Engineer: The target is an Immunity protein 63 domain-containing protein, possibly one domain of a longer chain. Target sequence: MIVPGRPLDAKSSELQAEINRVAAQLGIRPMTVGLLTNDGLNVYVDDAGLYHFTFYERGQLGFDRAGSLDDALYWYFEDRVADDAAAWSDRKQRFQYEYDELSRFNPEWAKRRVRELAANFRRRRPDEPNPEGISLLPDIGEPL
Starting binder, a 76-residue helical minibinder: EEEETEEQIEAIIDFLVRRYGADPERLAYALREAGAKDLDPEAMEEIFDAAIDDDEEALIDLLDENGLLEPIRPLL

This is the structural model for those sequences.
Amino acid sequence: MIVPGRPLDAKSSELQAEINRVAAQLGIRPMTVGLLTNDGLNVYVDDAGLYHFTFYERGQLGFDRAGSLDDALYWYFEDRVADDAAAWSDRKQRFQYEYDELSRFNPEWAKRRVRELAANFRRRRPDEPNPEGISLLPDIGEPL
Amino acid sequence: EEEETEEQIEAIIDFLVRRYGADPERLAYALREAGAKDLDPEAMEEIFDAAIDDDEEALIDLLDENGLLEPIRPLL
Repeated sequence: MIVPGRPLDAKSSELQAEINRVAAQLGIRPMTVGLLTNDGLNVYVDDAGLYHFTFYERGQLGFDRAGSLDDALYWYFEDRVADDAAAWSDRKQRFQYEYDELSRFNPEWAKRRVRELAANFRRRRPDEPNPEGISLLPDIGEPL
Repeated sequence: EEEETEEQIEAIIDFLVRRYGADPERLAYALREAGAKDLDPEAMEEIFDAAIDDDEEALIDLLDENGLLEPIRPLL
């Protein structure tokens, strides 16, 4: 629910400041914290102090991720980098592009993305040796 | 039944996530929005069978035949 004219709380203001800082580095228009829509992406802080990154389409919730400030920033900027990465038709090059871009802002975000992709390639088959997708991922200095 | 259909959709999602590294939450939403839960049970069974057989070519063809491929293509 969007409540016009209501000032942001301290956590929401901090999130907005961090989004503005990183968006400026990417050269993109920052998302407005707490401007909730029923069609598109939203970022906000709930009453419990958890940070949310959500997607709605025509009023229906598509996903809702909740976590720390670092989580929310990661989700927002990974989404923006992945959108830019779609220009690469070769999947290995796309994953390398994502890794390189995330590394510019936070090397731990870049590693986090690779770990998430590796988990996806292993989804519900953790014992399967050498899933094909793993070979497409950048080397992050640890087993995947 | 509703539970069986949800399990079938989950198996389809699991295959796509494993094959492409795709985001399971976005896939689940896109498939449901495209009408996967309302598919003819025989069509759903064919798609499900392709997924559990790890038959990518058949799965993609069947998703396309049933109008489910284009909504998820950006996620793959």
What does the binding site look like?

Analyst: It has three neighbouring parts. One is a strongly basic stretch, the target's Arg122 to Arg125, with Asn120 and Phe121 beside it and Arg91 and Arg94 nearby. Another is a greasier strand surface with Leu41, Phe55, Leu61 and Phe63. The third is a small acidic patch, Asp79 and Asp83, around Ala82. Nobody has measured binding here: the structures and the effects of every replacement come from a structure prediction model.

Engineer: Start with Arg18→His plus Lys37→Arg. Arg18 is on the binder's first helix, and Lys37 is in a loop. Assuming this mutant were built, would it beat the current lead, which is still the starting design?

Analyst: Arg18 hydrogen-bonds to the backbone of the target's Arg123 and lies against Arg123 and Arg125, a like charge. Lys37 has no steady contact. Probably not; the mutant is predicted to fall short, so the starting design stays. His18 bonds instead to Phe121's backbone and to Arg125, while Arg37 still touches nothing. Binder Asp14 loses its salt bridge to Arg124, and Pro24 its contact with Arg123. These shifts don't clearly explain the drop.

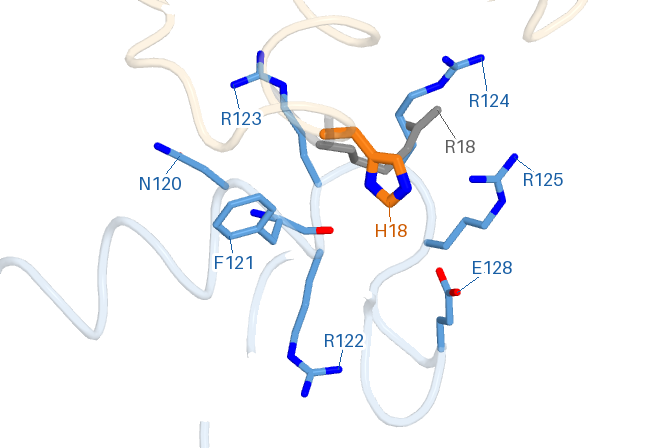
Arg18→His, with the old side chain in gray, the new one in orange and target residues, including Phe121, Arg123 and Arg125, in blue. These views use one predicted model apiece and draw its polar contacts as dashes; the text follows the consensus of the predictions, so the two can differ.

Engineer: Next, Val17→Leu with Arg19→Glu, both on the first helix. What is the predicted consequence for target engagement?

Analyst: Val17 rests against the target's Asn120 and Arg123. Arg19 forms a salt bridge with Glu132, and its backbone bonds to Arg91. The prediction is much weaker engagement, and the current lead stays. The model can't place this mutant dependably, so there are no new contacts to read. One plausible reason is that Glu19 would put a negative charge where Arg19 had been pairing with the target's Glu132.

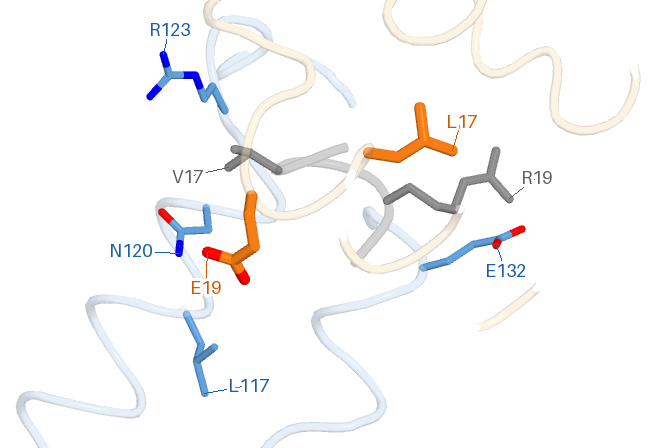
Val17→Leu and Arg19→Glu laid onto the earlier design's pose, near the target's Asn120, Arg123 and Glu132.

Engineer: Now Glu10→Asp and Arg26→Gln. Is this binder predicted to be worse than the current lead?

Analyst: Glu10 only grazes the target's Arg124. Arg26, on the second helix, lies against Phe63 and forms a salt bridge with Asp79, though Arg65 is a like charge nearby. Yes, it is predicted to bind far worse, and the lead is unchanged. Again the mutant has no reliable placement. Gln26 is uncharged and can't replace the salt bridge to Asp79, which may matter more than the small change at position 10.

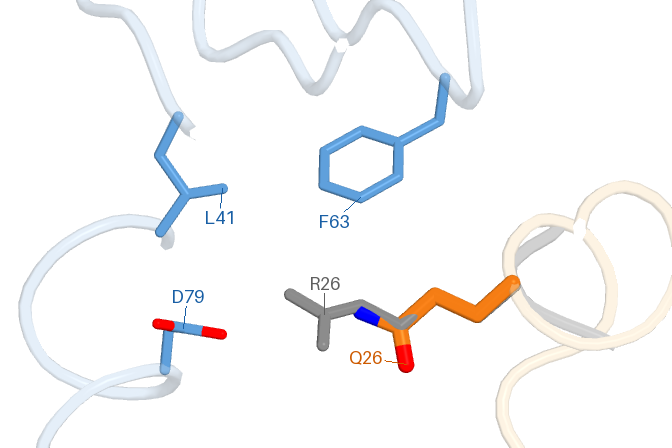
Arg26→Gln laid onto the earlier design's pose, with the target's Leu41, Phe63 and Asp79.

Engineer: Take Arg18→Glu with Asp23→Ile. Arg18 has the contacts you described, and Asp23, in the loop after the first helix, forms a salt bridge with the target's Arg65. Does the pair render the binder less effective?

Analyst: Yes, far less effective by prediction, so the lead holds. No trustworthy pose comes out. An acid at position 18 might look attractive beside so many arginines, so simple charge matching doesn't account for the result. Ile23 does give up the salt bridge, but the pair leaves the two effects tangled.

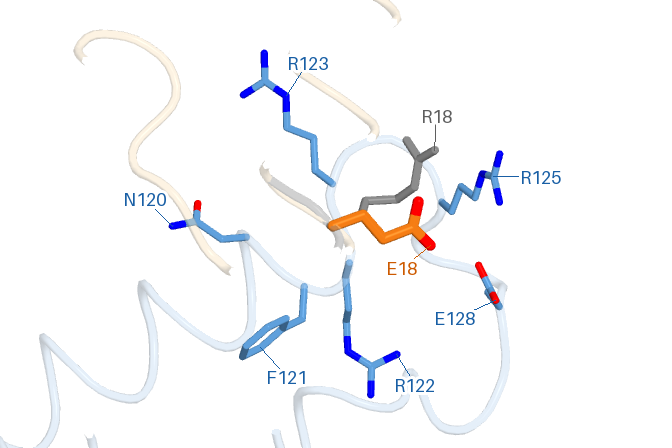
Arg18→Glu laid onto the earlier design's pose, among the target's Phe121, Arg122, Arg123 and Arg125.

Engineer: Ile13→Ala and Arg19→Tyr: would that mutant be expected to beat the current lead?

Analyst: Ile13 makes only slight contact with the target's Arg123, while Arg19 has its salt bridge to Glu132 and its backbone bond to Arg91. Probably not; it is predicted to fall far short, and the lead remains. The modelled interface isn't dependable. Tyr19 has no positive charge to offer Glu132, a likely part of the problem, but Ala13 changes at the same time.

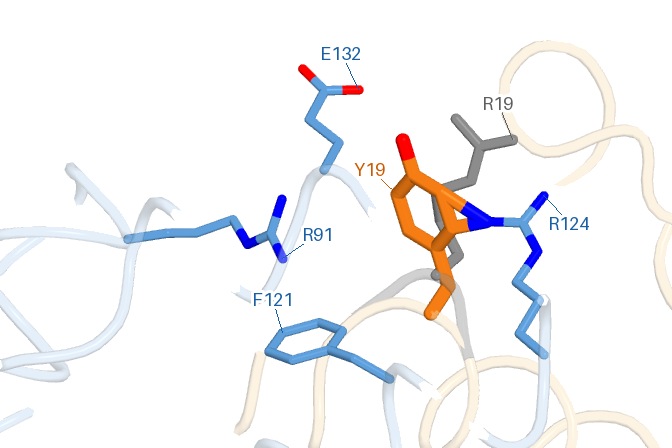
Arg19→Tyr, with the target's Arg91, Phe121, Arg124 and Glu132.

Engineer: Val17→Thr together with Arg18→His. Val17 touches Asn120 and Arg123, and Arg18 reaches the arginine stretch. What should happen to engagement?

Analyst: Stronger engagement is predicted, and this mutant becomes the current lead. Thr17 keeps both of Val17's contacts. His18 now bonds to the backbones of the target's Phe121 and Arg124, and to Arg125. Binder Phe15 gains contact with Arg124 and Tyr20 with Arg91, although Asp14 and Asp23 lose salt bridges. His18 also occurs in the first mutant, which falls short, so it isn't sufficient by itself. Thr17 may suit the polar surroundings, but the pair doesn't isolate it.

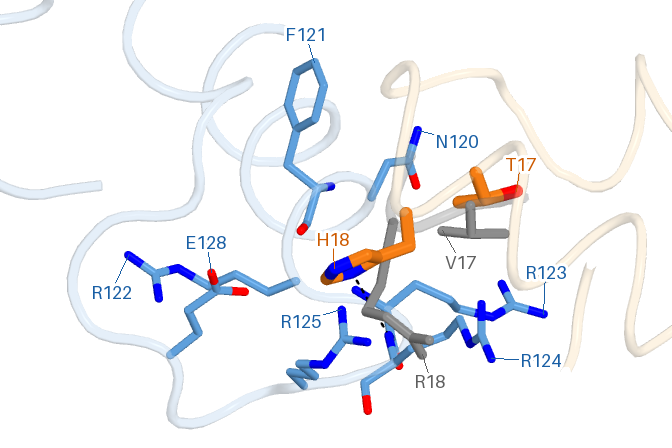
Val17→Thr and Arg18→His, beside the target's Asn120, Phe121, Arg123, Arg124 and Arg125.

Engineer: Tyr29→Lys, on the second helix, plus Asp54→Glu, in a loop. Is the result predicted to be a worse binder than the new lead?

Analyst: Tyr29 lies on the target's Phe55 and Glu57, and Asp54 forms salt bridges with Arg124 and Arg125. No, it is predicted to bind better, and it is carried forward. Lys29 keeps contact with Phe55. Glu54 keeps both salt bridges and also lies along Arg124, while binder Asp14 loses its contact there. The longer acidic side chain may cover Arg124 better, though Lys29 could share the credit.

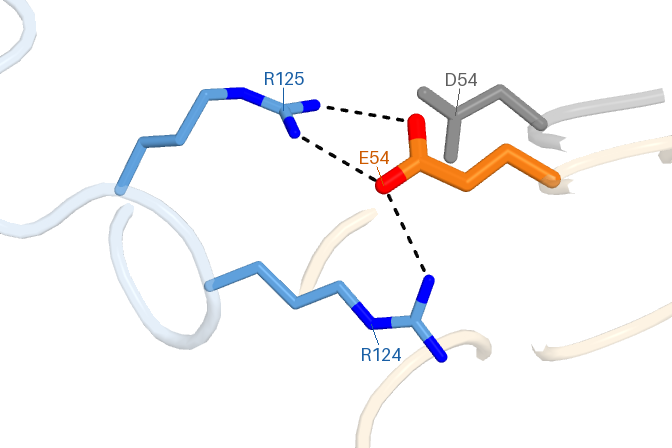
Asp54→Glu, facing the target's Arg124 and Arg125.

Engineer: Thr17→Ala with Asp23→Gln. Does this mutant lose effectiveness?

Analyst: Thr17 touches the target's Asn120 and Arg123. Asp23 now forms a salt bridge with Arg113 and a hydrogen bond with Asn120, but sits near the like charge of Glu78. Yes, the mutant is predicted to be far less effective, and the lead stays. Its placement is unreliable. Ala17 is smaller and nonpolar, so it may fill the space beside Asn120 and Arg123 poorly; Gln23's share is unknown.

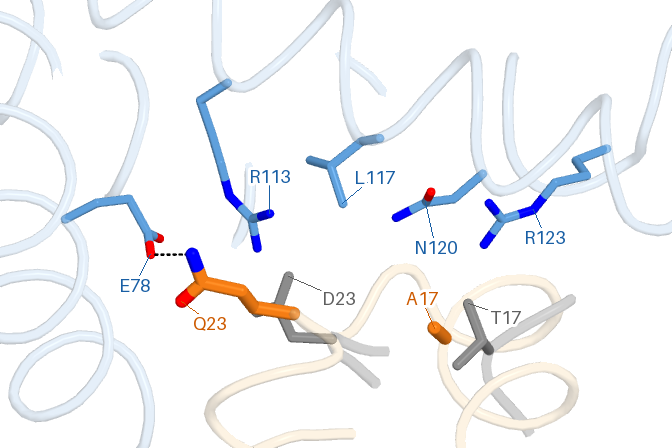
Thr17→Ala and Asp23→Gln, near the target's Glu78, Arg113, Asn120 and Arg123.

Engineer: Lys37→Ser and Leu76→Gln, both in loops. Would this mutant be predicted to outdo the current lead?

Analyst: Lys37 now hydrogen-bonds to the target's Gln60, and Leu76 lightly brushes Arg91 and Arg94. Probably not; it is predicted to fall far short, leaving the lead in place. The model settles on no clear arrangement. Ser37 is shorter and may not reach Gln60, but the contacts involved seem too modest to explain so large a drop.

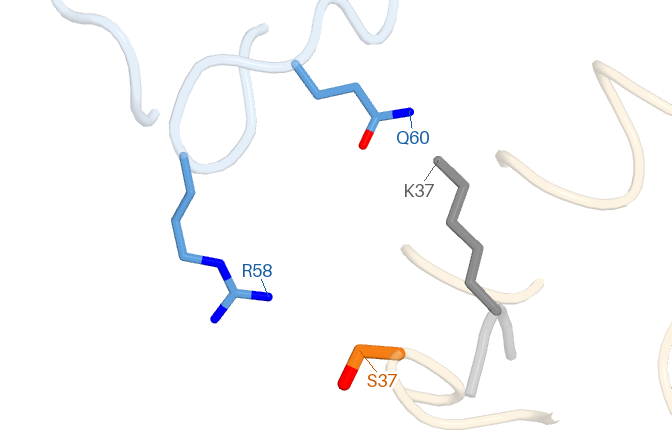
Lys37→Ser laid onto the earlier design's pose, with the target's Arg58 and Gln60.

Engineer: Then His18→Arg, which restores the starting residue, with Glu54→Gly. What is the predicted effect?

Analyst: His18 bonds to the backbones of the target's Phe121, Arg123 and Arg124, and to Arg125. Glu54 has its salt bridges to Arg124 and Arg125. Much weaker engagement is predicted, and the lead is kept. No dependable interface forms. Gly54 has no side chain to make those salt bridges, a likely cost, though the return of Arg18 can't be judged separately.

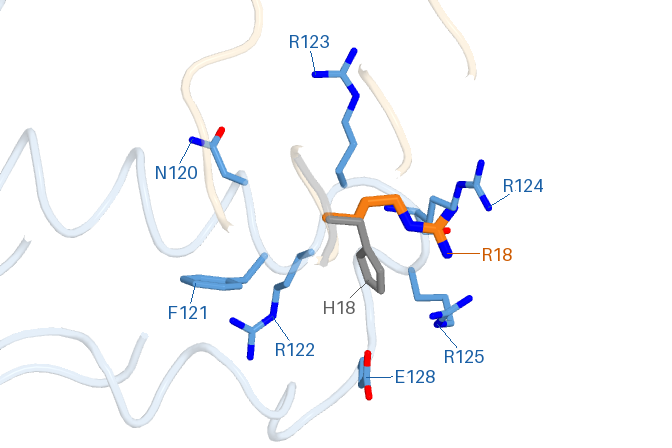
His18→Arg laid onto the earlier design's pose, among the target's Phe121 to Arg125.

Engineer: Arg26→Tyr with Leu76→Trp. Arg26 holds its salt bridge to Asp79, and Leu76 has only light contacts. Worse than the current lead, or not?

Analyst: Yes, it is predicted to bind worse, so the lead stands. Tyr26 lies on the target's Phe63 and hydrogen-bonds to Asp79, and the backbone of Trp76 bonds to Arg91 and Arg94. Elsewhere, binder Phe15 loses Arg124, and His18 loses some of its contacts. A tyrosine has no positive charge to pair with Asp79, which may outweigh what is gained.

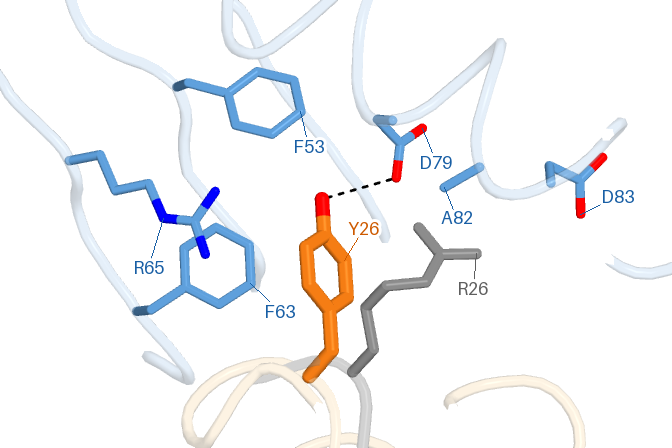
Arg26→Tyr, with the target's Phe63, Arg65, Asp79, Ala82 and Asp83.

Engineer: Asp23→Ser and Arg32→Met. Does this pair make the binder less effective?

Analyst: Asp23 has its mixed contacts with Arg113, Asn120 and Glu78. Arg32, on the second helix, just skims the target's Glu57, Gln60, Leu61 and Gly62. No, the mutant is predicted to be more effective, and it becomes the current lead. Ser23 touches Arg113 and Asn120 only lightly, but Met32 settles firmly against all four of Arg32's neighbours. Binder Arg26 also gains a salt bridge to Asp83 and a bond to Asp79's backbone. Met32's greasy side chain probably suits Leu61, but Ser23 may contribute.

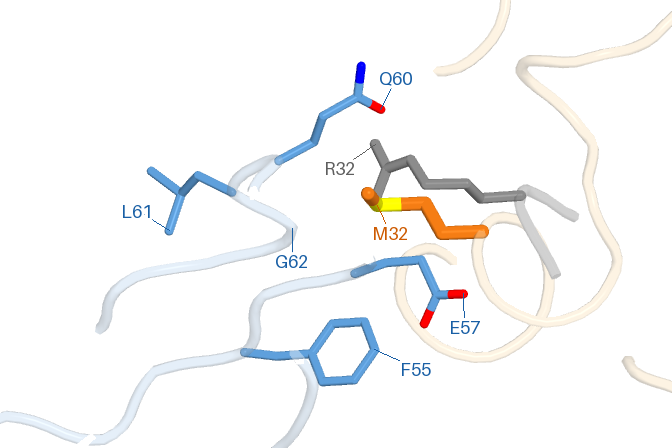
Arg32→Met, against the target's Phe55, Glu57, Gln60, Leu61 and Gly62.

Engineer: Phe15→Tyr with Asp49→Glu: would it be expected to beat this lead?

Analyst: Phe15 lies on the target's Arg124, and Asp49 has no steady contact. Probably not; the two are predicted to be about even, and the lead is retained. Tyr15 makes the same contact, and Glu49 still touches nothing. Keeping an aromatic ring over Arg124 likely explains the tie.

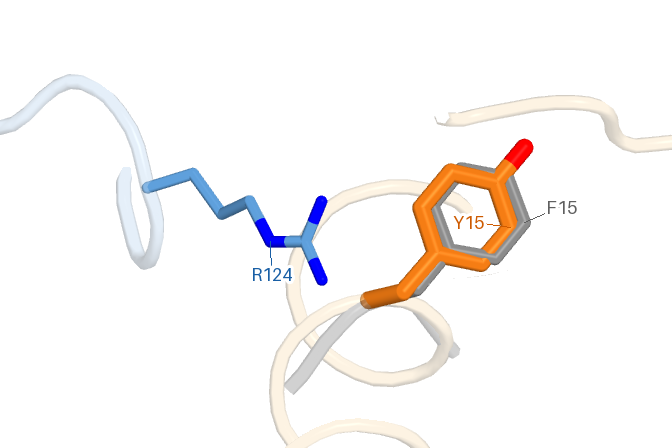
Phe15→Tyr, beside the target's Arg124.

Engineer: Ala22→Leu and Arg26→Tyr. What is the predicted consequence now that Arg26 reaches both Asp79 and Asp83?

Analyst: Arg26 also touches Ala82, and Ala22's backbone bonds to the target's Asn120. Engagement is predicted to be much weaker, and the lead stays. Leu22 keeps the backbone bond. Tyr26 touches Ala82 and Asp83 and hydrogen-bonds to Asp83, but both salt bridges are gone. That lost charge pairing is a likely reason, although Leu22's added bulk can't be ruled out.

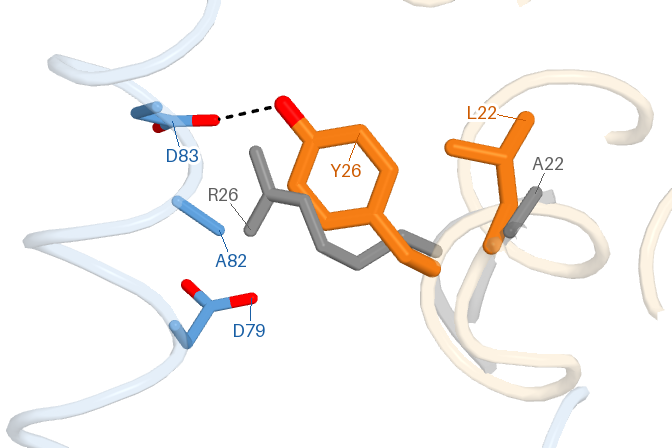
Ala22→Leu and Arg26→Tyr, with the target's Asp79, Ala82 and Asp83.

Engineer: Glu25→Gly and Lys29→Arg, both on the second helix. Is the mutant predicted to be a worse binder?

Analyst: Glu25 lies on the target's Phe63 and Arg65 and forms a salt bridge with Arg65. Lys29 rests on Leu41 and Phe55. Yes, far worse by prediction, and the lead is unchanged. The model finds no reliable pose. Gly25 cannot form the salt bridge to Arg65, which probably hurts; the effect of Arg29 remains unseparated.

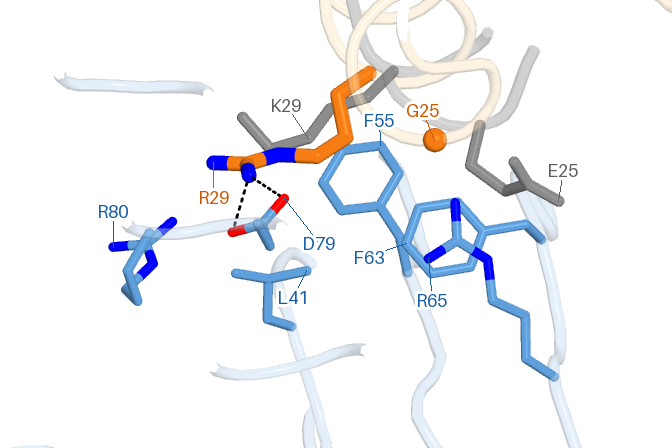
Glu25→Gly and Lys29→Arg, near the target's Leu41, Phe55, Phe63 and Arg65.

Engineer: Tyr20→Trp with Arg26→Lys, which keeps the positive charge. Any loss of effectiveness?

Analyst: Tyr20 lies against the target's Arg91 and bonds to it through its backbone. Arg26 has its contacts with Asp79, Ala82 and Asp83. Yes, the mutant is predicted to be far less effective, and the lead holds. Trp20 stays against Arg91 without the backbone bond. Lys26 keeps the salt bridge to Asp83 but loses the one to Asp79. So charge alone may not be enough at position 26, though Trp20 clouds the comparison.

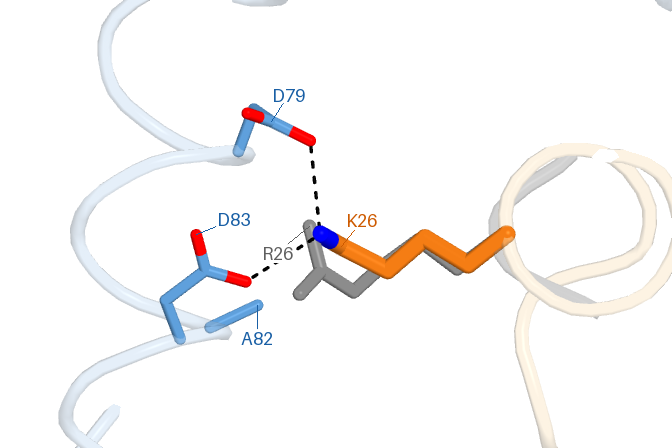
Arg26→Lys, with the target's Asp79, Ala82 and Asp83.

Engineer: Which design ends up best overall?

Analyst: The mutant with Ser23 and Met32, which also carries Thr17, His18, Lys29 and Glu54. It is predicted to be far better than the starting design. Final sequence: EEEETEEQIEAIIDFLTHRYGASPERLAKALMEAGAKDLDPEAMEEIFDAAIDEDEEALIDLLDENGLLEPIRPLL

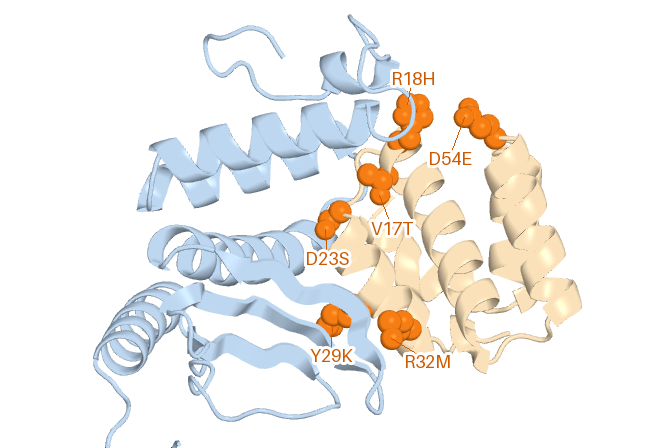
The whole final complex, with the target in pale blue, the binder in pale orange and the side chains that differ from the start as orange spheres.

Engineer: What does this target want from a binder?

Analyst: Against the basic stretch, the predictions favor acids that reach the arginines, such as Glu54, and an aromatic ring at position 15, where Phe and Tyr come out even. Position 17 favors a mid-sized Thr; Leu and Ala both appear in failing pairs. His18 works alongside Thr17 but not in every pairing, so its value depends on context.

On the second helix, Glu25 answers Arg65, and Arg26 answers Asp79 and Asp83. Gln, Tyr and Lys at position 26 all sit in mutants that rank lower. Met32 covers the surface around Leu61, and Lys29 rests on Leu41 and Phe55. Arg19 is also best left alone, since Glu and Tyr there both accompany large predicted losses.

The things to avoid are removing a charge that has an opposite partner, and trimming contact side chains to Gly or Ala. Most of these lessons come from paired replacements, so each is a lead to test singly, not a settled rule.